The target is an RNase III domain-containing protein from Penicillium.

Target sequence: MEELQDRLGYHFNSTPLLEEALHPAGTRPLQGNKRLALVGDSVLSTSLLDEWYDTEDGDHILRKNACNKHLSCKGEACELDDFITGQPAQKGEITNGTRATTVEAILGAVWIDSGKNIHAVDRVKANLGIDR

Starting minibinder sequence: QSLDEVFEELIETEFGQPAKILMRIVRKIGLTEDEQEELAALLQDWLDAIQKGDDEETADAHSEVIRQIMRYGRRRRQ

In silico complex, binder last:
Amino acid sequence: MEELQDRLGYHFNSTPLLEEALHPAGTRPLQGNKRLALVGDSVLSTSLLDEWYDTEDGDHILRKNACNKHLSCKGEACELDDFITGQPAQKGEITNGTRATTVEAILGAVWIDSGKNIHAVDRVKANLGIDR
Amino acid sequence: QSLDEVFEELIETEFGQPAKILMRIVRKIGLTEDEQEELAALLQDWLDAIQKGDDEETADAHSEVIRQIMRYGRRRRQ
Repeated sequence: MEELQDRLGYHFNSTPLLEEALHPAGTRPLQGNKRLALVGDSVLSTSLLDEWYDTEDGDHILRKNACNKHLSCKGEACELDDFITGQPAQKGEITNGTRATTVEAILGAVWIDSGKNIHAVDRVKANLGIDR
Repeated sequence: QSLDEVFEELIETEFGQPAKILMRIVRKIGLTEDEQEELAALLQDWLDAIQKGDDEETADAHSEVIRQIMRYGRRRRQ
């Protein structure tokens, strides 16, 4: 947990919030991190739009950088799989969708835990390499 | 309520930073009167959700605002 927070560049005031973000839907509890992922998606999309609206087609940039494959790739590079809970090891692989949702949920958790501070989200986004 | 009035109310909420970002983008696009009415309704839904304290409804309303703003941007590019 401390190692993951160091990589993110954010240390949670409420560690149960990070634990919730690391628990995908489809296990106990069934909803898992879906609520946090919805929050994270909207905040991430706003931040990405702010950075790239003037460069190229903003819609294209958001689709590319917020898509499941891109977010999953960045989560894998950050070794998120080691921290994701509730997945049966016998399946062997965490899906791109699960990893992407976990990345979004972490960003949602940062947003909430920071007291709705978009700069904290921007720092984590940068540390994950999402804005590239 | 006018577009500017709803944005000013959103800026006073805990979503003030996102609201300022989106307002700046909207002003760069330059909306017609019909588009302003359209967006004001979506912004009001977002404000109402924030005031209720419903995180999912707030995230959904926020996302609808973003999607609509992107539609306006696409219309300008032809």

All structures and changes in binding described here are computed predictions, not measurements.

Round 1 mutates binder isoleucine 66 to valine, which is predicted to impair binding. Ile66, in the binder's fourth helix, rests against target Ser45 and Thr46. Valine is one carbon shorter and may fill this space less well, but the variant cannot be placed on the target reliably enough to tell. The starting design remains the current lead.

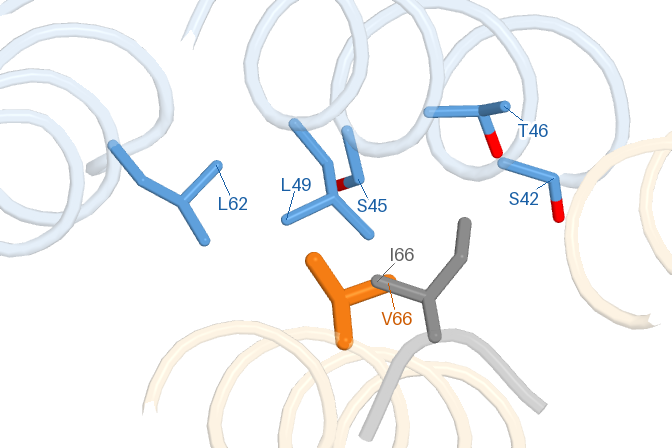
Isoleucine 66 to valine near target Ser45, Thr46 and Leu49, with the old side chain in gray, the new one in orange and target residues in blue. Here and below, any dashes link polar atoms that lie close in one sampled model; the description keeps to bonds found in a majority of the models.

Round 2 changes proline 18 to lysine, arginine 24 to aspartate and isoleucine 29 to valine, and the variant comes out far behind in the prediction. In the lead's second helix, Pro18 touches target Trp111, Arg24 forms a salt bridge with target Asp50, and Ile29 lies against target Tyr53. No dependable binding mode emerges. Placing a charge beside Trp111 and an acid opposite Asp50 could both be costly, though their effects cannot be separated.

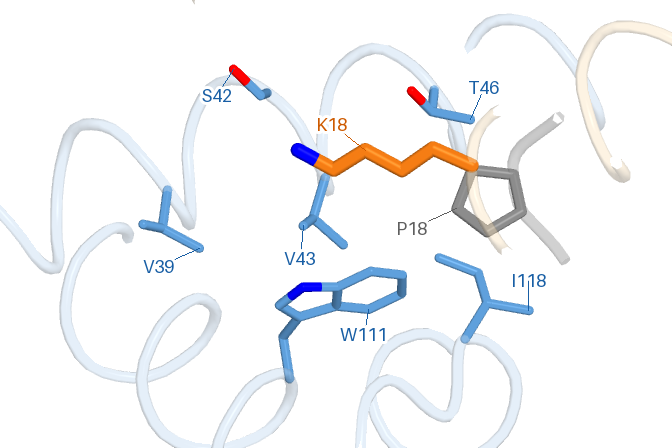
Proline 18 to lysine near target Val43, Thr46 and Trp111.

In round 3, isoleucine 29 to arginine and arginine 74 to glycine are together expected to hurt. The first replaces a hydrophobic partner of target Tyr53 with a charged one. The second removes the fourth helix's salt bridge to target Asp59 and introduces a residue that favors helices poorly. Either could contribute, and the variant's position on the target is uncertain.

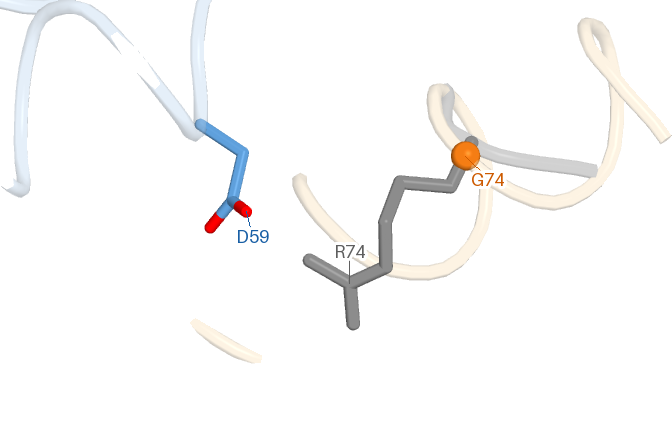
Arginine 74 to glycine beside target Asp59, with the variant laid onto the lead's pose.

Round 4 tests histidine 62 to asparagine, and predicted binding is reduced. From the fourth helix, His62 hydrogen-bonds to target Ser42 and Thr46 and also presses against Ser42. The smaller asparagine may be unable to span both hydroxyl groups, although no reliable complex is available to show this.

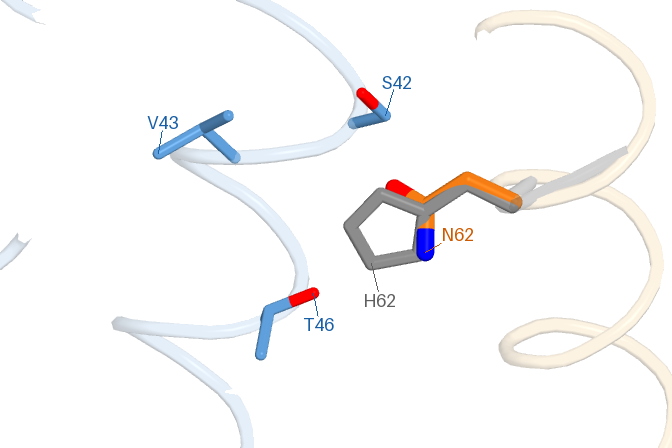
Histidine 62 to asparagine near target Ser42, Val43 and Thr46, superimposed on the lead's pose.

With lysine 28 to glutamine in round 5, the design comes out behind in the prediction. Lys28, in the second helix, pairs with target Asp54 in a loop. Neutral glutamine cannot form that salt bridge, a plausible cause, but the variant's own contacts are unresolved.

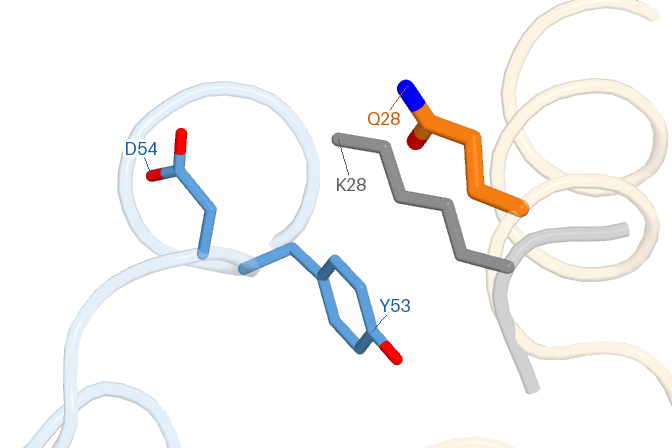
Lysine 28 to glutamine beside target Tyr53 and Asp54.

Round 6 mutates phenylalanine 15 to methionine and is predicted to improve binding. Phe15, in a binder loop, touches target Trp111 and Lys116, whereas Met15 touches only Trp111. Binder Ile66 also loses contact with target Thr46. These losses do not explain the gain, though a flexible side chain might settle more easily against the tryptophan. The Met15 variant becomes the current lead.

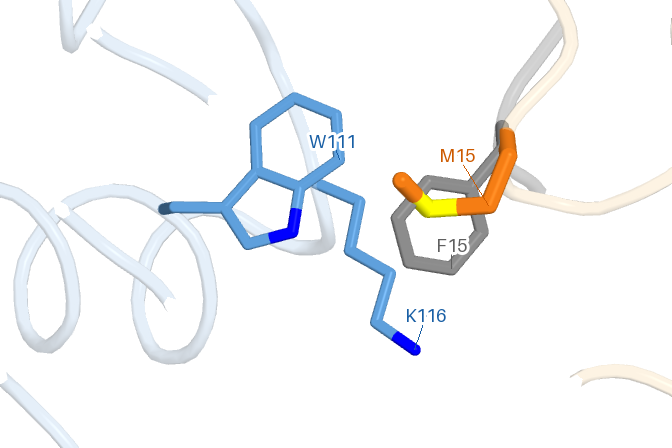
Phenylalanine 15 to methionine beside target Trp111 and Lys116.

Round 7 combines histidine 62 to asparagine with serine 63 to arginine, and predicted binding is sharply reduced. His62 and its hydrogen bonds to target Ser42 and Thr46 are again replaced. The neighboring Ser63 only grazes target Asp41 and Ser42. Arginine could in principle pair with Asp41, but its bulk may crowd the helices, and no convincing complex results.

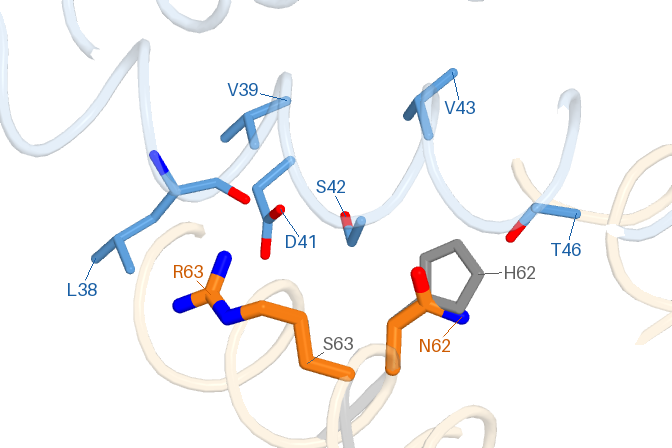
Histidine 62 to asparagine and serine 63 to arginine near target Asp41, Ser42 and Thr46, overlaid on the lead's pose.

Round 8 introduces aspartate 55 to proline, alanine 59 to serine and isoleucine 66 to valine, a set expected to hurt considerably. All lie in the fourth helix. In the lead, Asp55 forms a salt bridge with target Arg35, Ala59 sits against target Leu38 and Val39, and Ile66 meets target Ser42 and Ser45. Altering them together may loosen this helix's hold, but the variant has no trustworthy placement from which to assign the loss.

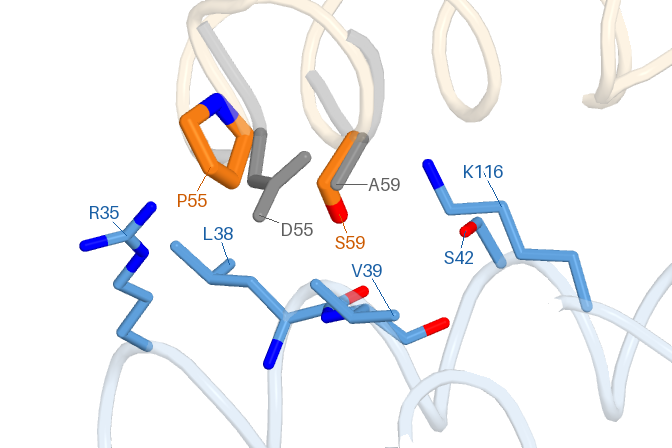
Aspartate 55 to proline and alanine 59 to serine near target Arg35, Leu38 and Val39, laid onto the lead's pose.

In round 9, proline 18 to leucine with histidine 62 to asparagine is predicted to impair binding. Leu18 retains the contact with target Trp111 and extends to Thr46 and Ile118. Asn62 hydrogen-bonds to target Ser42 but loses the bond to Thr46 and the packing against Ser42. Elsewhere, binder Glu56 gains a salt bridge to target Arg35, Ile66 shifts from target Ser42 to Thr46, and Lys28 no longer rests on target Asp54. Given round 4, Asn62 is the likelier liability.

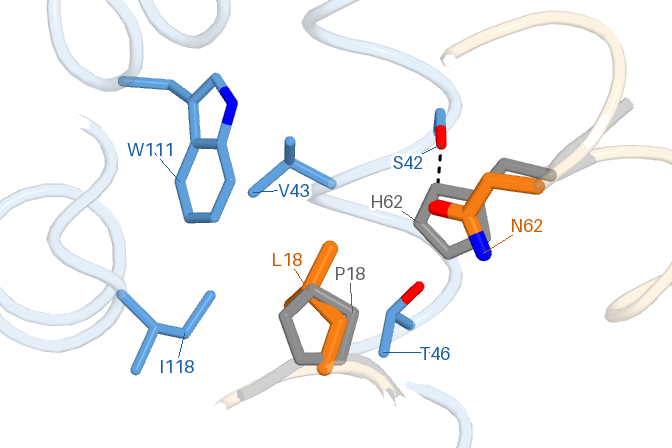
Proline 18 to leucine and histidine 62 to asparagine near target Ser42, Thr46, Trp111 and Ile118.

Round 10 brings together proline 18 to leucine, aspartate 55 to proline and alanine 59 to serine, and the modelled interface improves greatly. Where Pro18 meets only target Trp111, Leu18 lies among Ser42, Val43, Thr46 and Trp111. Pro55 gives up the salt bridge to target Arg35, and Ser59 keeps target Leu38 but not Val39. Nearby contacts rearrange: binder Glu14 gains a backbone hydrogen bond to target Lys116, Gln17 moves from target Ile118 to Trp111, Met15 leaves Trp111, and Ile25 reaches target Asp50.

Better filling of a largely nonpolar hollow by leucine is a reasonable explanation, especially as the other two mutations also appear in round 8, but Leu18 is not tested alone. All three pass into the current lead.

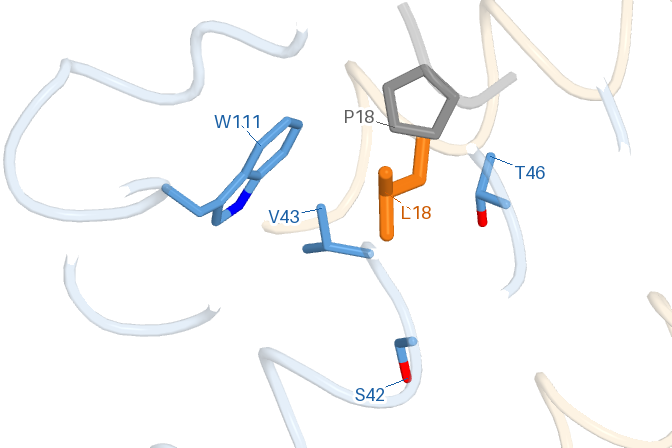
Proline 18 to leucine among target Ser42, Val43, Thr46 and Trp111.

Round 11 changes leucine 18 to histidine, serine 59 to asparagine and arginine 77 to proline, and the design falls far behind in the prediction. A polar ring replaces the leucine beside target Val43 and Trp111, and a larger side chain faces target Leu38. Arg77, near the end of the fourth helix, hydrogen-bonds to the backbone of target Tyr53, Asp54 and Thr55, which proline cannot do. With no reliable complex, the individual costs are unknown.

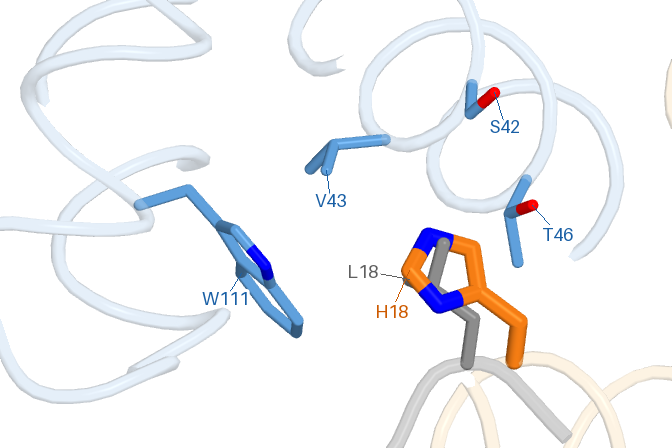
Leucine 18 to histidine near target Ser42, Val43, Thr46 and Trp111.

Isoleucine 25 to tyrosine, in round 12, is predicted to impair binding severely. Ile25 projects from the second helix against target Leu49, Asp50 and Tyr53. The variant finds no well-defined position on the target, suggesting that this site cannot accommodate a long aromatic side chain.

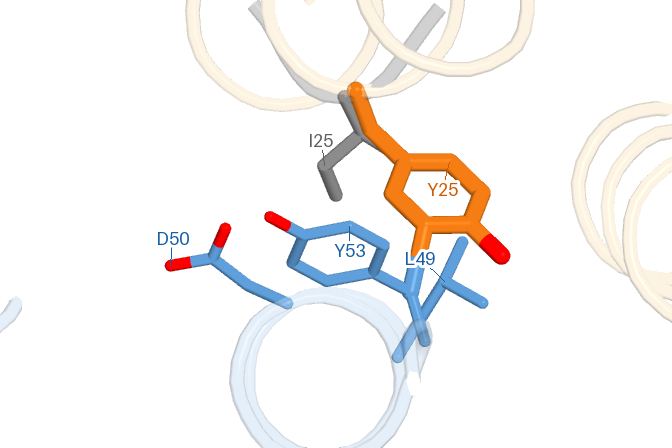
Isoleucine 25 to tyrosine beside target Leu49, Asp50 and Tyr53.

Round 13 mutates isoleucine 25 to leucine, isoleucine 69 to threonine and arginine 74 to lysine, and the modelled interface deteriorates markedly. Leu25 keeps target Leu49 and Tyr53 but loses Asp50. Thr69, in the fourth helix, still touches Leu49, although with a smaller, more polar side chain. Lys74 only brushes target Asp59, so the salt bridge disappears despite the retained charge. Binder Arg77 also loses its bond to the target Tyr53 backbone, while Ile66 regains target Thr46. Several modest losses may be adding up.

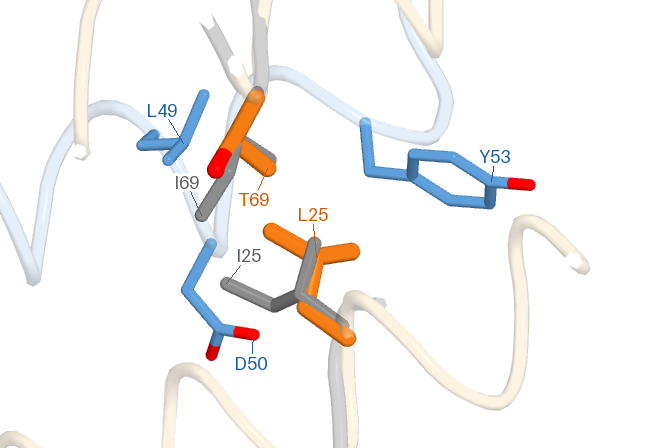
Isoleucine 25 to leucine and isoleucine 69 to threonine near target Leu49, Asp50 and Tyr53.

In round 14, isoleucine 66 to valine with glycine 73 to alanine comes out ahead in the prediction. Val66 keeps the contact with target Leu49 and gives up Ser45. Gly73 hardly reaches target Tyr53, whereas the methyl group of Ala73 rests against it, and alanine should also stabilize the fourth helix. Since Val66 alone is unfavorable in round 1, Ala73 may supply the gain, but the surrounding sequence has changed and neither mutation is isolated here. Both join the current lead.

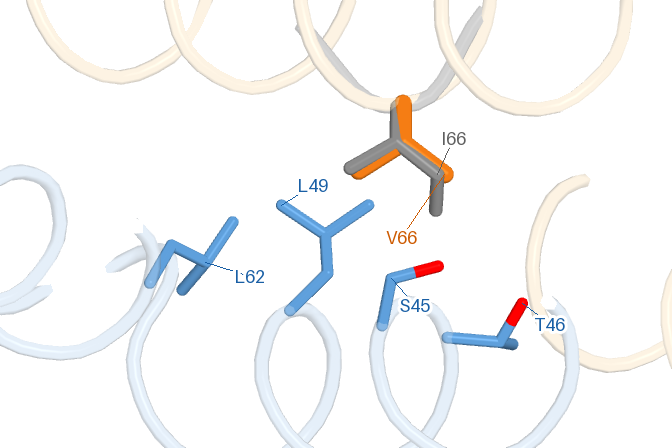
Isoleucine 66 to valine near target Ser45, Thr46, Leu49 and Leu62.

Round 15 pairs isoleucine 21 to arginine with methionine 70 to phenylalanine, and predicted binding is greatly reduced. In the second helix, Ile21 lies against target Thr46, Asp50 and Ile118. Arg21 keeps Ile118 but trades the other packing for a salt bridge to Asp50. In the fourth helix, Phe70 retains target Leu49, Gly58, Asp59 and Leu62 but loses Tyr53. Binder Arg74 also ends up close to another positive charge. The new salt bridge apparently does not compensate for the poorer fit.

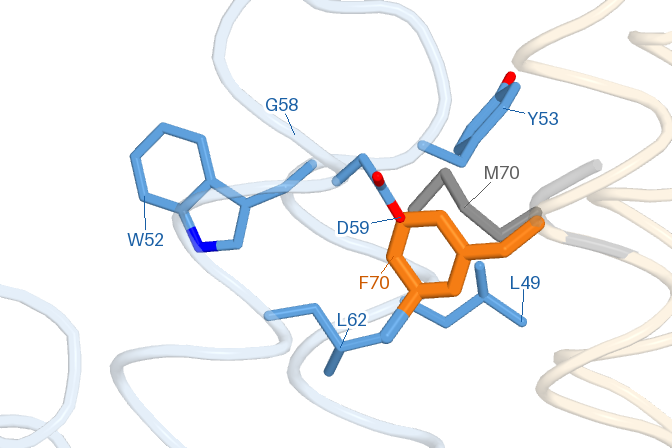
Methionine 70 to phenylalanine near target Leu49, Tyr53, Gly58, Asp59 and Leu62.

Round 16 tests leucine 18 to asparagine, which is expected to hurt badly. Leu18 occupies the hollow formed by target Ser42, Val43, Thr46 and Trp111, and the asparagine variant yields no credible complex. Because the two side chains are of broadly similar size, this single mutation points to a need for hydrophobic character, consistent with the lysine and histidine variants.

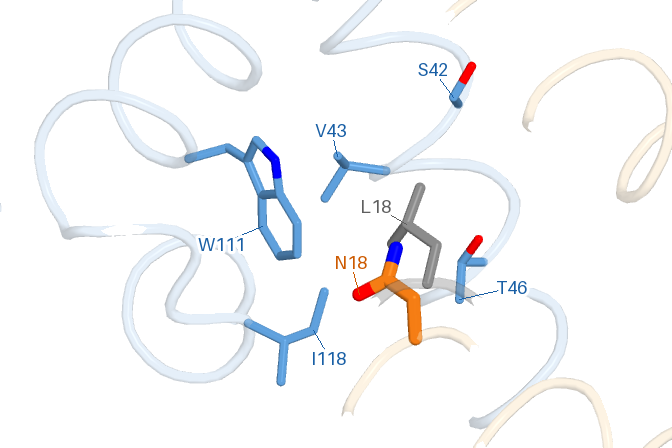
Leucine 18 to asparagine near target Val43, Thr46, Trp111 and Ile118.

Round 17 changes glutamate 14 to tyrosine, valine 66 to glycine and arginine 74 to tyrosine, and the modelled interface deteriorates substantially. In the binder loop, Tyr14 preserves the backbone hydrogen bond to target Lys116. Gly66 scarcely reaches target Leu49, and Tyr74 loses the Asp59 salt bridge without finding another stable partner. Binder Met70 separates from target Leu62, and Arg77 loses its bonds to the backbone of target Tyr53 and Thr55. Although binder Arg24 gains a salt bridge to target Asp50, the pattern suggests a loosened fourth helix.

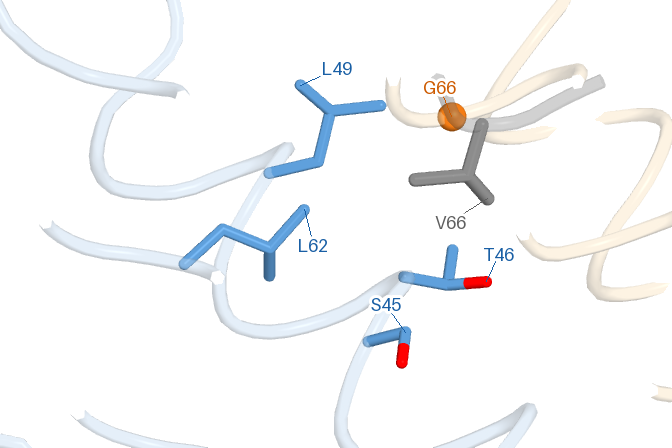
Valine 66 to glycine near target Ser45, Thr46, Leu49 and Leu62.

Round 18 returns serine 59 to alanine, and predicted binding is essentially unchanged. Both side chains sit against target Leu38, so the serine hydroxyl appears to add little. The current lead keeps Ser59.

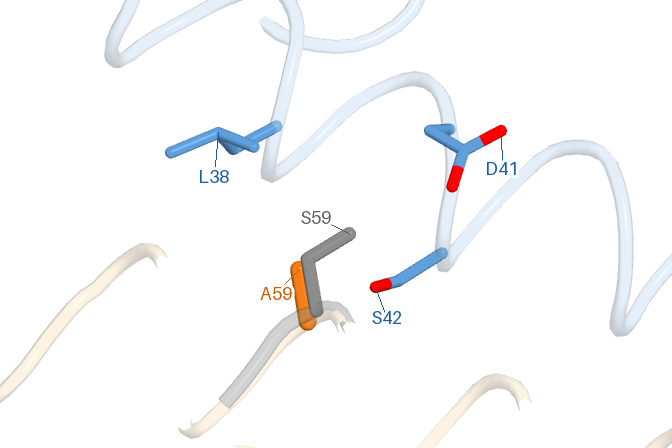
Serine 59 to alanine near target Leu38, Asp41 and Ser42.

The best design is the round 14 variant, which carries Met15, Leu18, Pro55, Ser59, Val66 and Ala73. It has a confidently modelled interface and is predicted to bind far better than the starting design.

Final sequence: QSLDEVFEELIETEMGQLAKILMRIVRKIGLTEDEQEELAALLQDWLDAIQKGDPEETSDAHSEVVRQIMRYARRRRQ

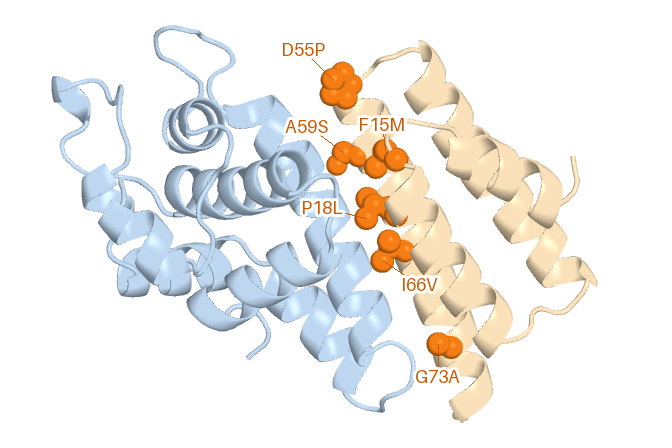
The final complex, with the target in pale blue, the binder in pale orange and side chains that differ from the start as orange spheres.

The predictions favor a binder that lays closely fitting, mostly aliphatic side chains along the target surface from Ser42 to Tyr53. Binder position 18 needs a hydrophobic residue such as leucine against target Val43 and Trp111. Isoleucines at binder positions 21, 25 and 69, Val66, Met70 and Ala73 cover the surface around target Thr46, Leu49 and Tyr53. Among polar contacts, the predictions favor binder His62 bridging target Ser42 and Thr46, Arg74 pairing with target Asp59, and Arg77 bonding to the target's loop backbone. Lysine is preferred to glutamine at binder position 28 and methionine to phenylalanine at 15, while 59 accepts serine or alanine.

The clearest mutations to avoid are asparagine at binder position 18 or 62 and tyrosine at 25. Combined mutations also argue, less directly, against replacing Arg74, removing the side chain at 66, or exchanging hydrophobic packing for a salt bridge.